User: How does this 82-residue minibinder sit on its target, an XRE family transcriptional regulator from Rhodospirillales?

Starting design: SVIEELAGKPITMFDAKRVFEELLGVKLEDATAEQTPKMIERLERKLEEAKGDPNRMQAIAAALVFAEKLSRMKERQARAAQ

Target: MTDRYIYHRDEFENDCIFFISEDLYEARTEKRLSLREVSYATGVPLEQIDLLECCPKEIDFRIIVKLLDFYQIRLNLGRDFFPDLPQDCLKKYFQP

Structure prediction before any mutation:
Amino acid sequence: MTDRYIYHRDEFENDCIFFISEDLYEARTEKRLSLREVSYATGVPLEQIDLLECCPKEIDFRIIVKLLDFYQIRLNLGRDFFPDLPQDCLKKYFQP
Amino acid sequence: SVIEELAGKPITMFDAKRVFEELLGVKLEDATAEQTPKMIERLERKLEEAKGDPNRMQAIAAALVFAEKLSRMKERQARAAQ
Repeated sequence: MTDRYIYHRDEFENDCIFFISEDLYEARTEKRLSLREVSYATGVPLEQIDLLECCPKEIDFRIIVKLLDFYQIRLNLGRDFFPDLPQDCLKKYFQP
Repeated sequence: SVIEELAGKPITMFDAKRVFEELLGVKLEDATAEQTPKMIERLERKLEEAKGDPNRMQAIAAALVFAEKLSRMKERQARAAQ
């Protein structure tokens, strides 16, 4: 029997949202921009930007793309110190 | 354990979260902003205790990076709830 960690799909999705939220927050604060300034520049309502930085239950990927384009960053769910998520782990969670 | 699974392998932020939860016996959703300074202190002590074991040191360092991000996230969530 393998002792490999089984990453439940809902937990993986929530963790992705957490790291996306943190990346968006870090991009904005590193550039020293207010929520209002980002809202004005992108056309995204201020409340939605704030919500996305607080690990919401649901996300709108189109809004995330607008913010990533504005900040000129890529999603990096494993590139900081930490290389890619192991492919075998992901396949176990996403093989219906 | 997660640390044994990760020995000699690159560690993602997903793995860092798992190490954090395993070492402290907590779930991400149950952590509070008030608790995170003590959690960081506990991980720093575990890092000191792990000197001489590079794989364990790397895993604990990753958990510390995650703990910093968690602390900031919990502060934001607490302010948003007011």

Expert: Every structure and outcome here is computed, and none is confirmed by experiment. The binder mainly uses two helices. On helix 2, Met13 and Phe14 lie against an aromatic patch around target Phe19, while Lys17 pairs with target Glu11 and Asp15. On helix 4, Phe66, Leu70 and Met73 gather around target Phe18, and Lys69, Arg72 and Arg76 meet target glutamates.

User: Binder loop residue Leu28 rests on target Phe18, while Gln58 has no steady partner. Would Leu28Lys with Gln58Lys strengthen binding?

Expert: Yes, predicted binding gets stronger, and this candidate becomes the baseline for further changes. Lys28 still touches target Phe18, adding a hydrogen bond to Asn14 and a salt bridge to Asp15. Lys58 finds no partner, so Lys28 is the likelier contributor, though neither change is isolated.

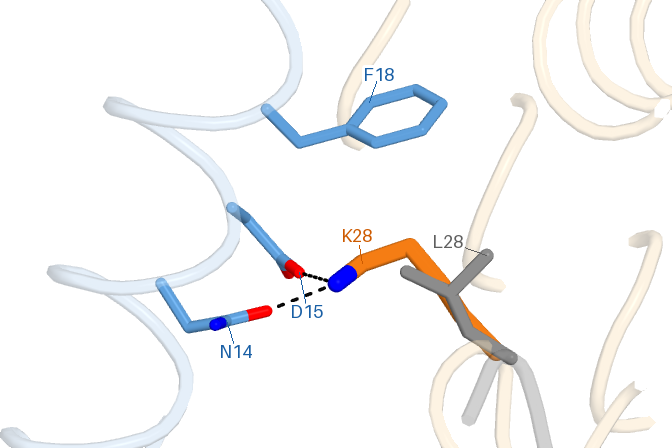
Leu28Lys, old side chain gray and new orange, with target Asn14, Asp15 and Phe18 in blue. Throughout, dashed lines are the polar contacts of just the one model drawn; the description keeps to bonds found in a majority of the models.

User: Binder Glu5 grazes target Tyr5, Phe14 occupies the aromatic patch, and Met73 contacts target Phe18, Ser21, Glu22, Cys54 and Cys55. With Glu5Val, Phe14Gly and Met73Tyr, is the complex more or less stable?

Expert: Less stable, as modelled. Val5 has no partner, Gly14 gives up nearly all the aromatic packing, and Tyr73 keeps only target Phe18 and Ser21. Lost packing at both sites probably matters.

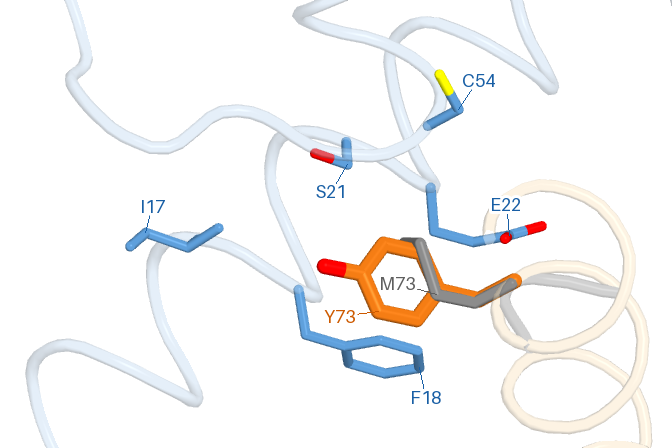
Met73Tyr with target Phe18, Ser21, Glu22 and Cys54.

User: In that same pocket, is Met73Glu alone enhancing, neutral or detrimental?

Expert: Detrimental to predicted affinity. Glu73 hydrogen-bonds to target Ser21 and the Cys55 backbone, but tucking a negative charge beside target Glu22 likely costs more than those bonds return.

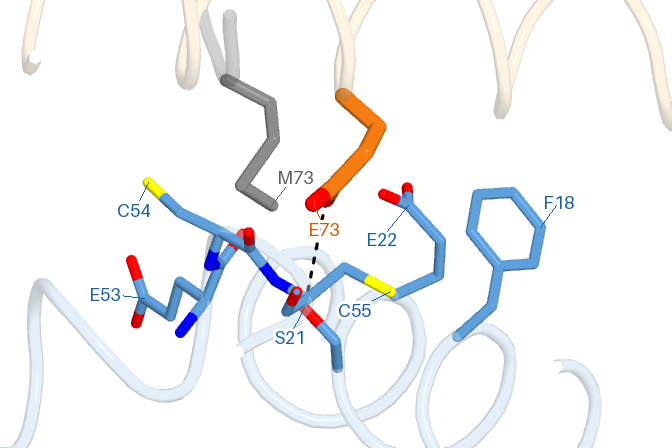
Met73Glu with target Phe18, Ser21, Glu22 and Cys55.

User: Binder Met13 touches target Phe19, and Gln77 hydrogen-bonds to the target's Cys54 backbone. Are Met13Trp and Gln77Phe, together with Met73Tyr, favourable or unfavourable?

Expert: Strongly unfavourable in the prediction. Trp13 gains contacts around target Pro83, but Tyr73 holds only target Phe18 and Cys55, and Phe77 loses the hydrogen bond. Two rings may fit poorly near the cysteines.

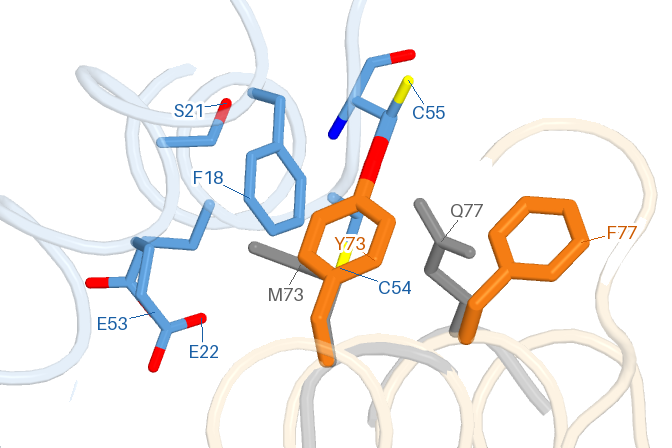
Met73Tyr and Gln77Phe with target Phe18, Cys54 and Cys55.

User: Binder Thr12 has no steady partner, Arg18 touches target Tyr5, and Phe66 meets target Phe18 and Phe19. Would Thr12Arg, Arg18Thr and Phe66Tyr strengthen binding?

Expert: No, it is predicted to weaken. Arg12 gains a salt bridge to target Asp80, Thr18 loses its partner, and Tyr66 keeps both. Burying a hydroxyl among hydrophobic rings could be costly, but the contacts don't single out a cause.

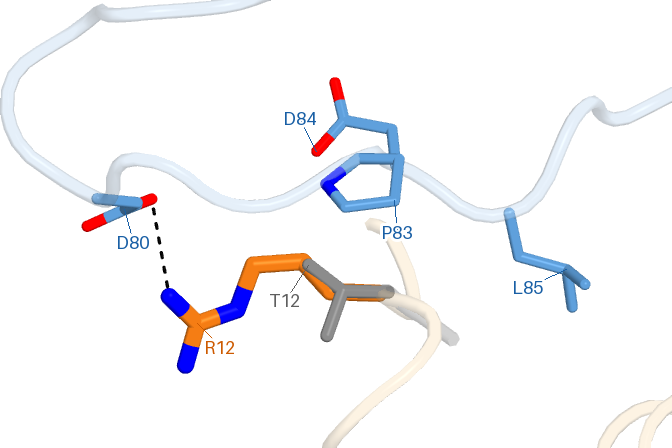
Thr12Arg with target Asp80, Pro83, Asp84 and Leu85.

User: Binder Phe14 touches target Tyr7, Phe12, Asp15, Cys16 and Phe19. Target Glu11 sits near binder Glu21 and pairs with binder Lys27. How do Phe14Tyr, Glu21Asp and Lys27Thr affect stability?

Expert: The modelled complex is less stable. Tyr14 touches only target Asp15 and Phe82, Thr27 loses the salt bridge, and Asp21 still faces a like charge. The patch may not accommodate the added hydroxyl.

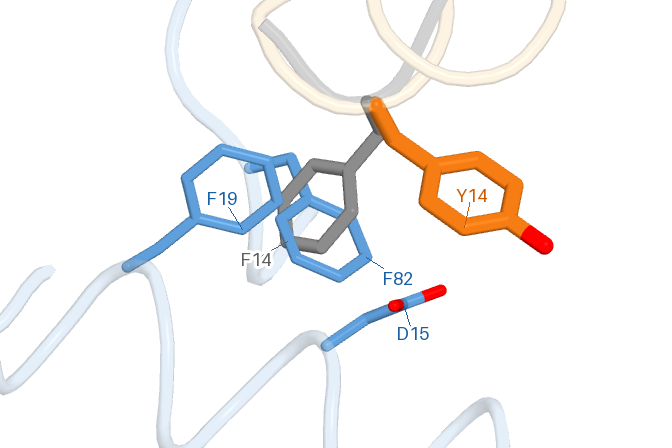
Phe14Tyr with target Asp15, Phe19 and Phe82.

User: Binder Arg18 touches target Tyr5, Lys28 holds target Asn14, Asp15 and Phe18, and Arg72 pairs with target Glu22 and Glu26. How would you classify Arg18Glu, Lys28Pro and Arg72Gln?

Expert: Severely detrimental to computed affinity. Glu18 and Pro28 have no steady contacts, and Gln72 only brushes the target. Removing three positive charges probably suits this acidic surface badly.

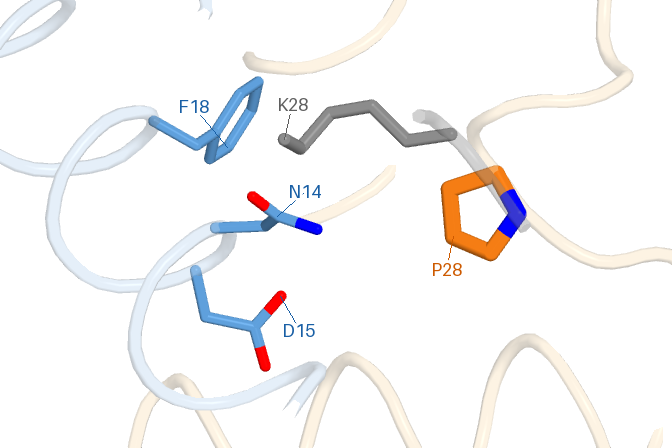
Lys28Pro with target Asn14, Asp15 and Phe18.

User: Binder Arg76 engages target Glu22, Tyr25 and the Glu53 backbone, while Ala80 skims target Cys54. Is Arg76Lys with Ala80Val favourable?

Expert: Unfavourable, by prediction. Lys76 keeps the other contacts but loses the salt bridge to target Glu22, and Val80 adds none. Arginine's broad charged group may span partners that lysine cannot reach together.

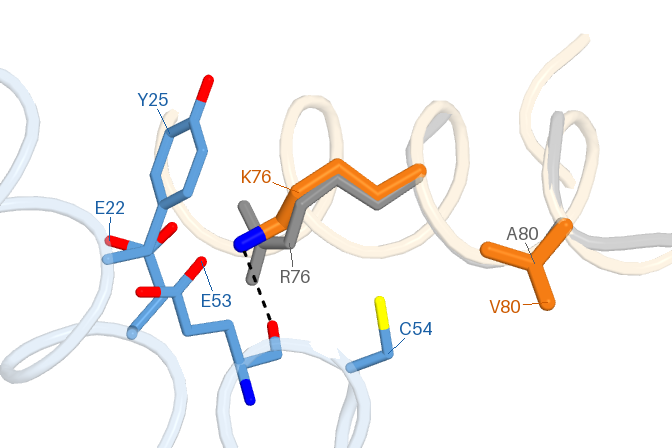
Arg76Lys and Ala80Val with target Glu22, Tyr25, Glu53 and Cys54.

User: Phe14Trp, Lys27Tyr and Arg72Lys replace the binder's ring in the aromatic patch and its partners for target Glu11, Glu22 and Glu26. Would binding get stronger?

Expert: No, it is expected to weaken. Trp14 touches only target Phe82, and neither Tyr27 nor Lys72 holds a partner. Tryptophan may be too large for the patch, and the lost salt bridges could also contribute.

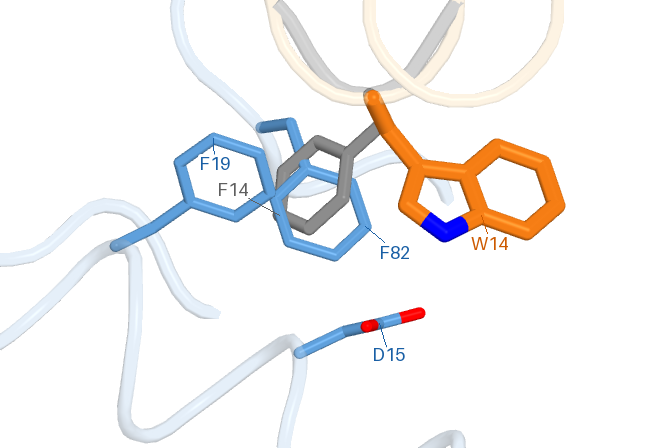
Phe14Trp with target Asp15, Phe19 and Phe82.

User: Binder Val65, on helix 4, makes no lasting contact. Would Val65Ile make the complex more or less stable?

Expert: About equally stable in the model, so it is not kept. Ile65 reaches target Cys89, Leu90 and Tyr93, and the contacts don't explain why that brings no gain.

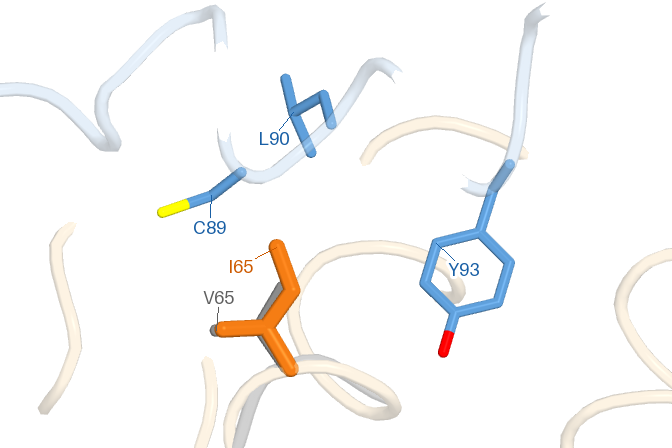
Val65Ile with target Cys89, Leu90 and Tyr93.

User: Binder Met73 lies between target Phe18 and the cysteines. How would you classify Met73Phe?

Expert: Detrimental to predicted affinity. Phe73 keeps target Phe18, Ser21 and Cys54 but loses Glu22 and Cys55, and binder Gln77 stops packing against target Cys54. A flexible chain seems to fit better than a rigid ring.

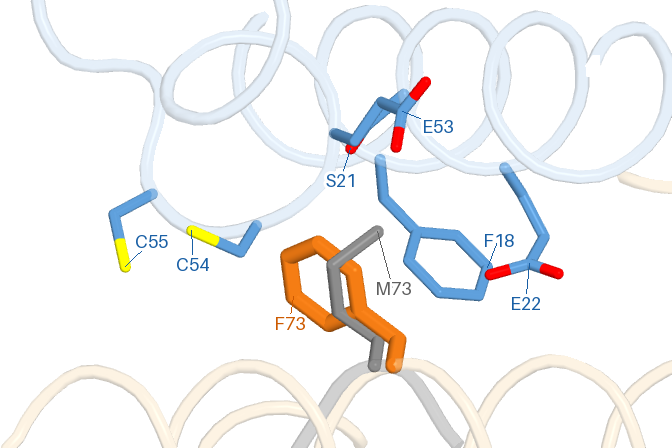
Met73Phe with target Phe18, Ser21, Cys54 and Cys55.

User: Binder loop residue Glu29 sits near the like charge of target Asp15. Is Glu29Ser favourable or unfavourable?

Expert: Neither; the prediction looks neutral, and the baseline stays. Ser29 removes the repulsion and makes no contact, suggesting that the repulsion costs little.

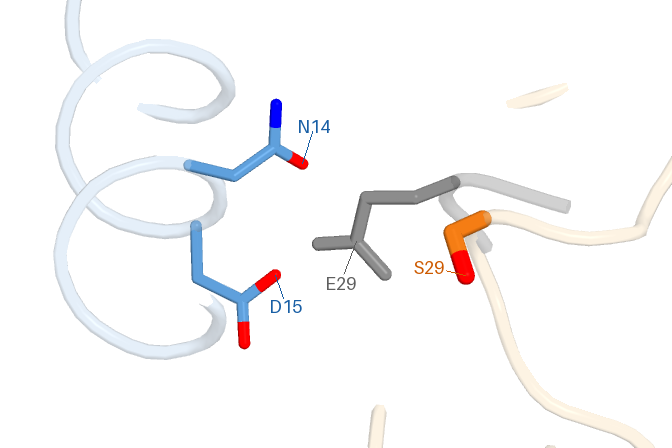
Glu29Ser with target Asn14 and Asp15.

User: Binder Glu5 grazes target Tyr5, while Lys28 and Arg76 pair with target Asp15 and Glu22 respectively. Would Glu5Met, Lys28Ala and Arg76Thr strengthen binding?

Expert: No, predicted binding weakens sharply. Met5 merely brushes target Asp3, Ala28 touches nothing, and Thr76 reaches only target Cys54. Losing two long, positive side chains is the likely cause.

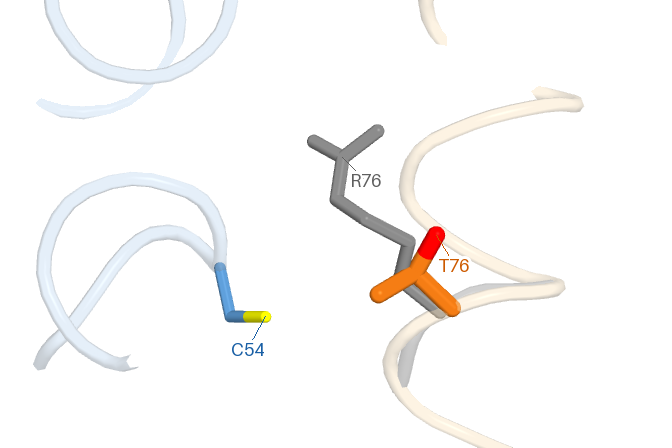
Arg76Thr with target Cys54.

User: Binder Arg72, Met73 and Arg76 all contact target Glu22. With Arg72Ile, Met73Val and Arg76Lys, is the complex more or less stable?

Expert: Less stable, as computed. Ile72 trades its salt bridges for target Tyr25, and Val73 misses the cysteines. Lys76 pairs with target Asp50 and Glu53, but lies near target Arg28 and apparently cannot compensate.

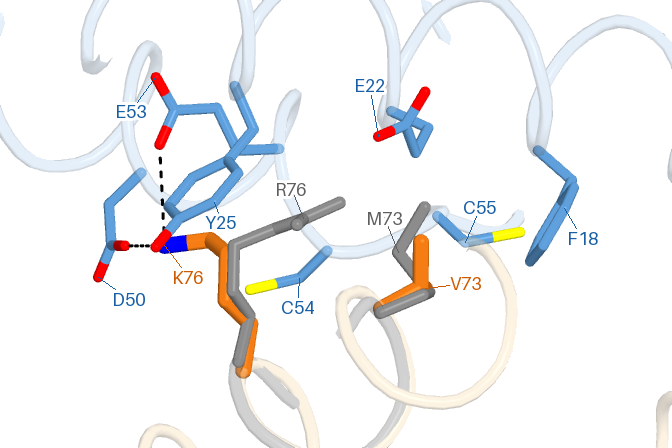
Arg76Lys and Met73Val with target Phe18, Glu22, Asp50 and Glu53.

User: Binder Ala80, near the end of helix 4, only skims target Cys54. Is Ala80Arg enhancing, neutral or detrimental?

Expert: Enhancing for predicted affinity, and it joins the baseline. Arg80 forms salt bridges with target Glu47 and Asp50 and lies against Leu51 and Cys54. Its length and charge likely extend the interface to acids beyond alanine's reach.

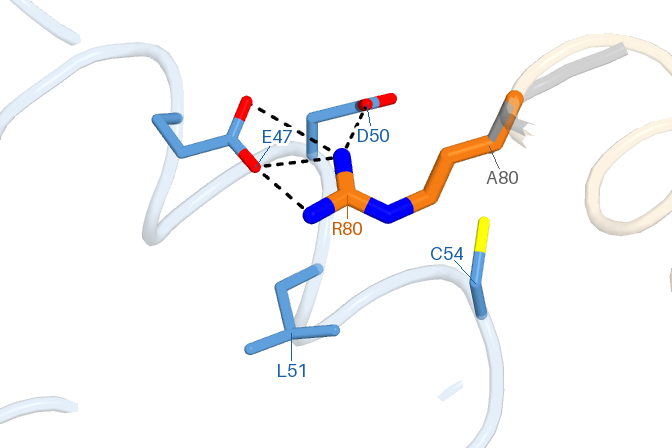
Ala80Arg with target Glu47, Asp50, Leu51 and Cys54.

User: In this baseline, binder Val65 touches target Leu85 and Cys89. Is Val65Ile favourable or unfavourable here?

Expert: Neither; it is predicted to be neutral and is not kept. Ile65 has the same two partners, so the extra carbon seems to add little.

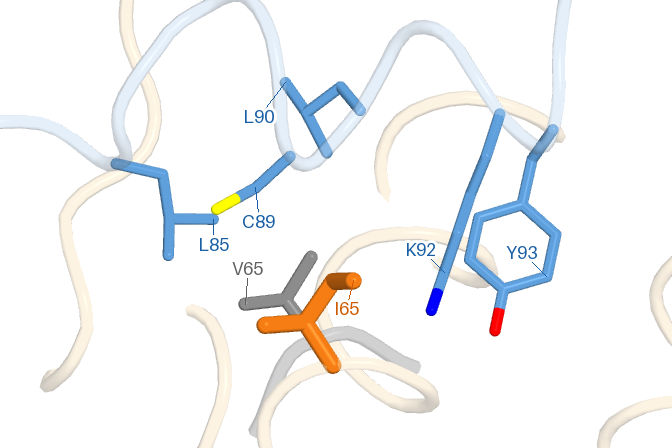
Val65Ile with target Leu85, Cys89 and Tyr93.

User: Binder Leu64 rests on target Tyr93, and Glu68 brushes target Lys92 and Tyr93. Would Leu64Met and Glu68Ala, together with Val65Ile, strengthen binding?

Expert: Yes, modelled binding gets stronger, and all three enter the baseline. The binder shifts: Met64 meets target Leu90 and Phe94, Ala68 meets target Tyr93 and Phe94, and Ile65 nestles among target Phe82, Pro86, Cys89, Leu90 and Tyr93. Binder Ile11 also gains a backbone hydrogen bond with target Phe82. A small, uncharged residue at 68 may let this hydrophobic face settle closer. Val65Ile alone is neutral, so the credit goes to the combination.

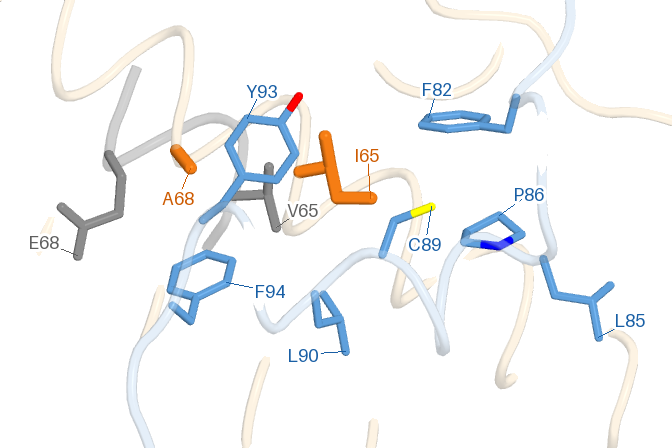
Val65Ile and Glu68Ala with target Phe82, Leu90, Tyr93 and Phe94.

User: Binder Ile11 now holds target Phe82, and Met73 touches target Phe18, Ser21, Cys54 and Cys55. Would Ile11Met with Met73Lys make the complex more or less stable?

Expert: Far less stable in the prediction. Met11 preserves the contacts, whereas Lys73 keeps only target Phe18 and Cys55, and binder Lys28 and Lys69 each lose a polar interaction. As with glutamate, a charge in this pocket is the likely problem.

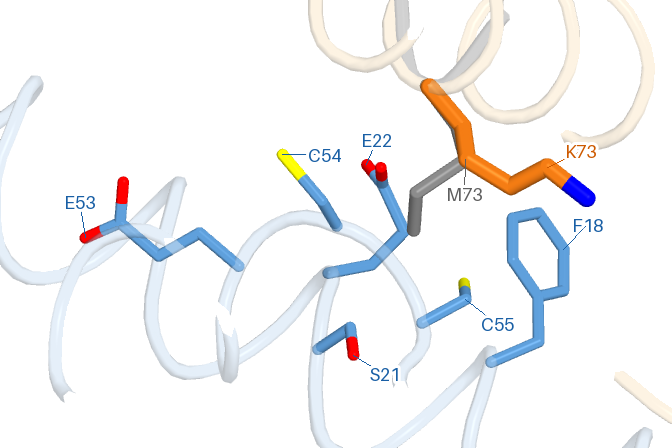
Met73Lys with target Phe18, Ser21, Cys54 and Cys55.

User: Which candidate is best overall, and what does this target want?

Expert: The one carrying Leu28Lys, Gln58Lys, Leu64Met, Val65Ile, Glu68Ala and Ala80Arg. It is predicted to bind far better than the start, with a confidently modelled interface.

Final design: SVIEELAGKPITMFDAKRVFEELLGVKKEDATAEQTPKMIERLERKLEEAKGDPNRMKAIAAAMIFAAKLSRMKERQARRAQ

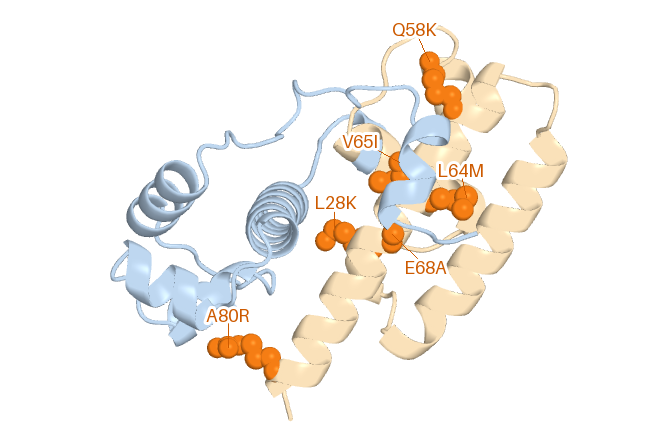
The final complex, target pale blue and binder pale orange, with changed side chains as orange spheres.

The predictions favour closely fitted hydrophobic anchors on the binder: phenylalanine at 14, flexible methionine at 73, and Phe66 and Leu70 against target Phe18. They also favour a nonpolar face of Met64, Ile65 and Ala68, taken together, against target Leu90, Tyr93 and Phe94.

Around these anchors, they favour long, positive side chains facing the target's acids: lysines at 17, 27 and 28 near target Glu11 and Asp15, arginines at 72 and 76 near target Glu22 and Glu26, and arginine at 80 for target Glu47 and Asp50. They argue against rings or charges at 73 and, from combined changes only, against resizing Phe14 or shortening the salt-bridging residues, even from arginine to lysine.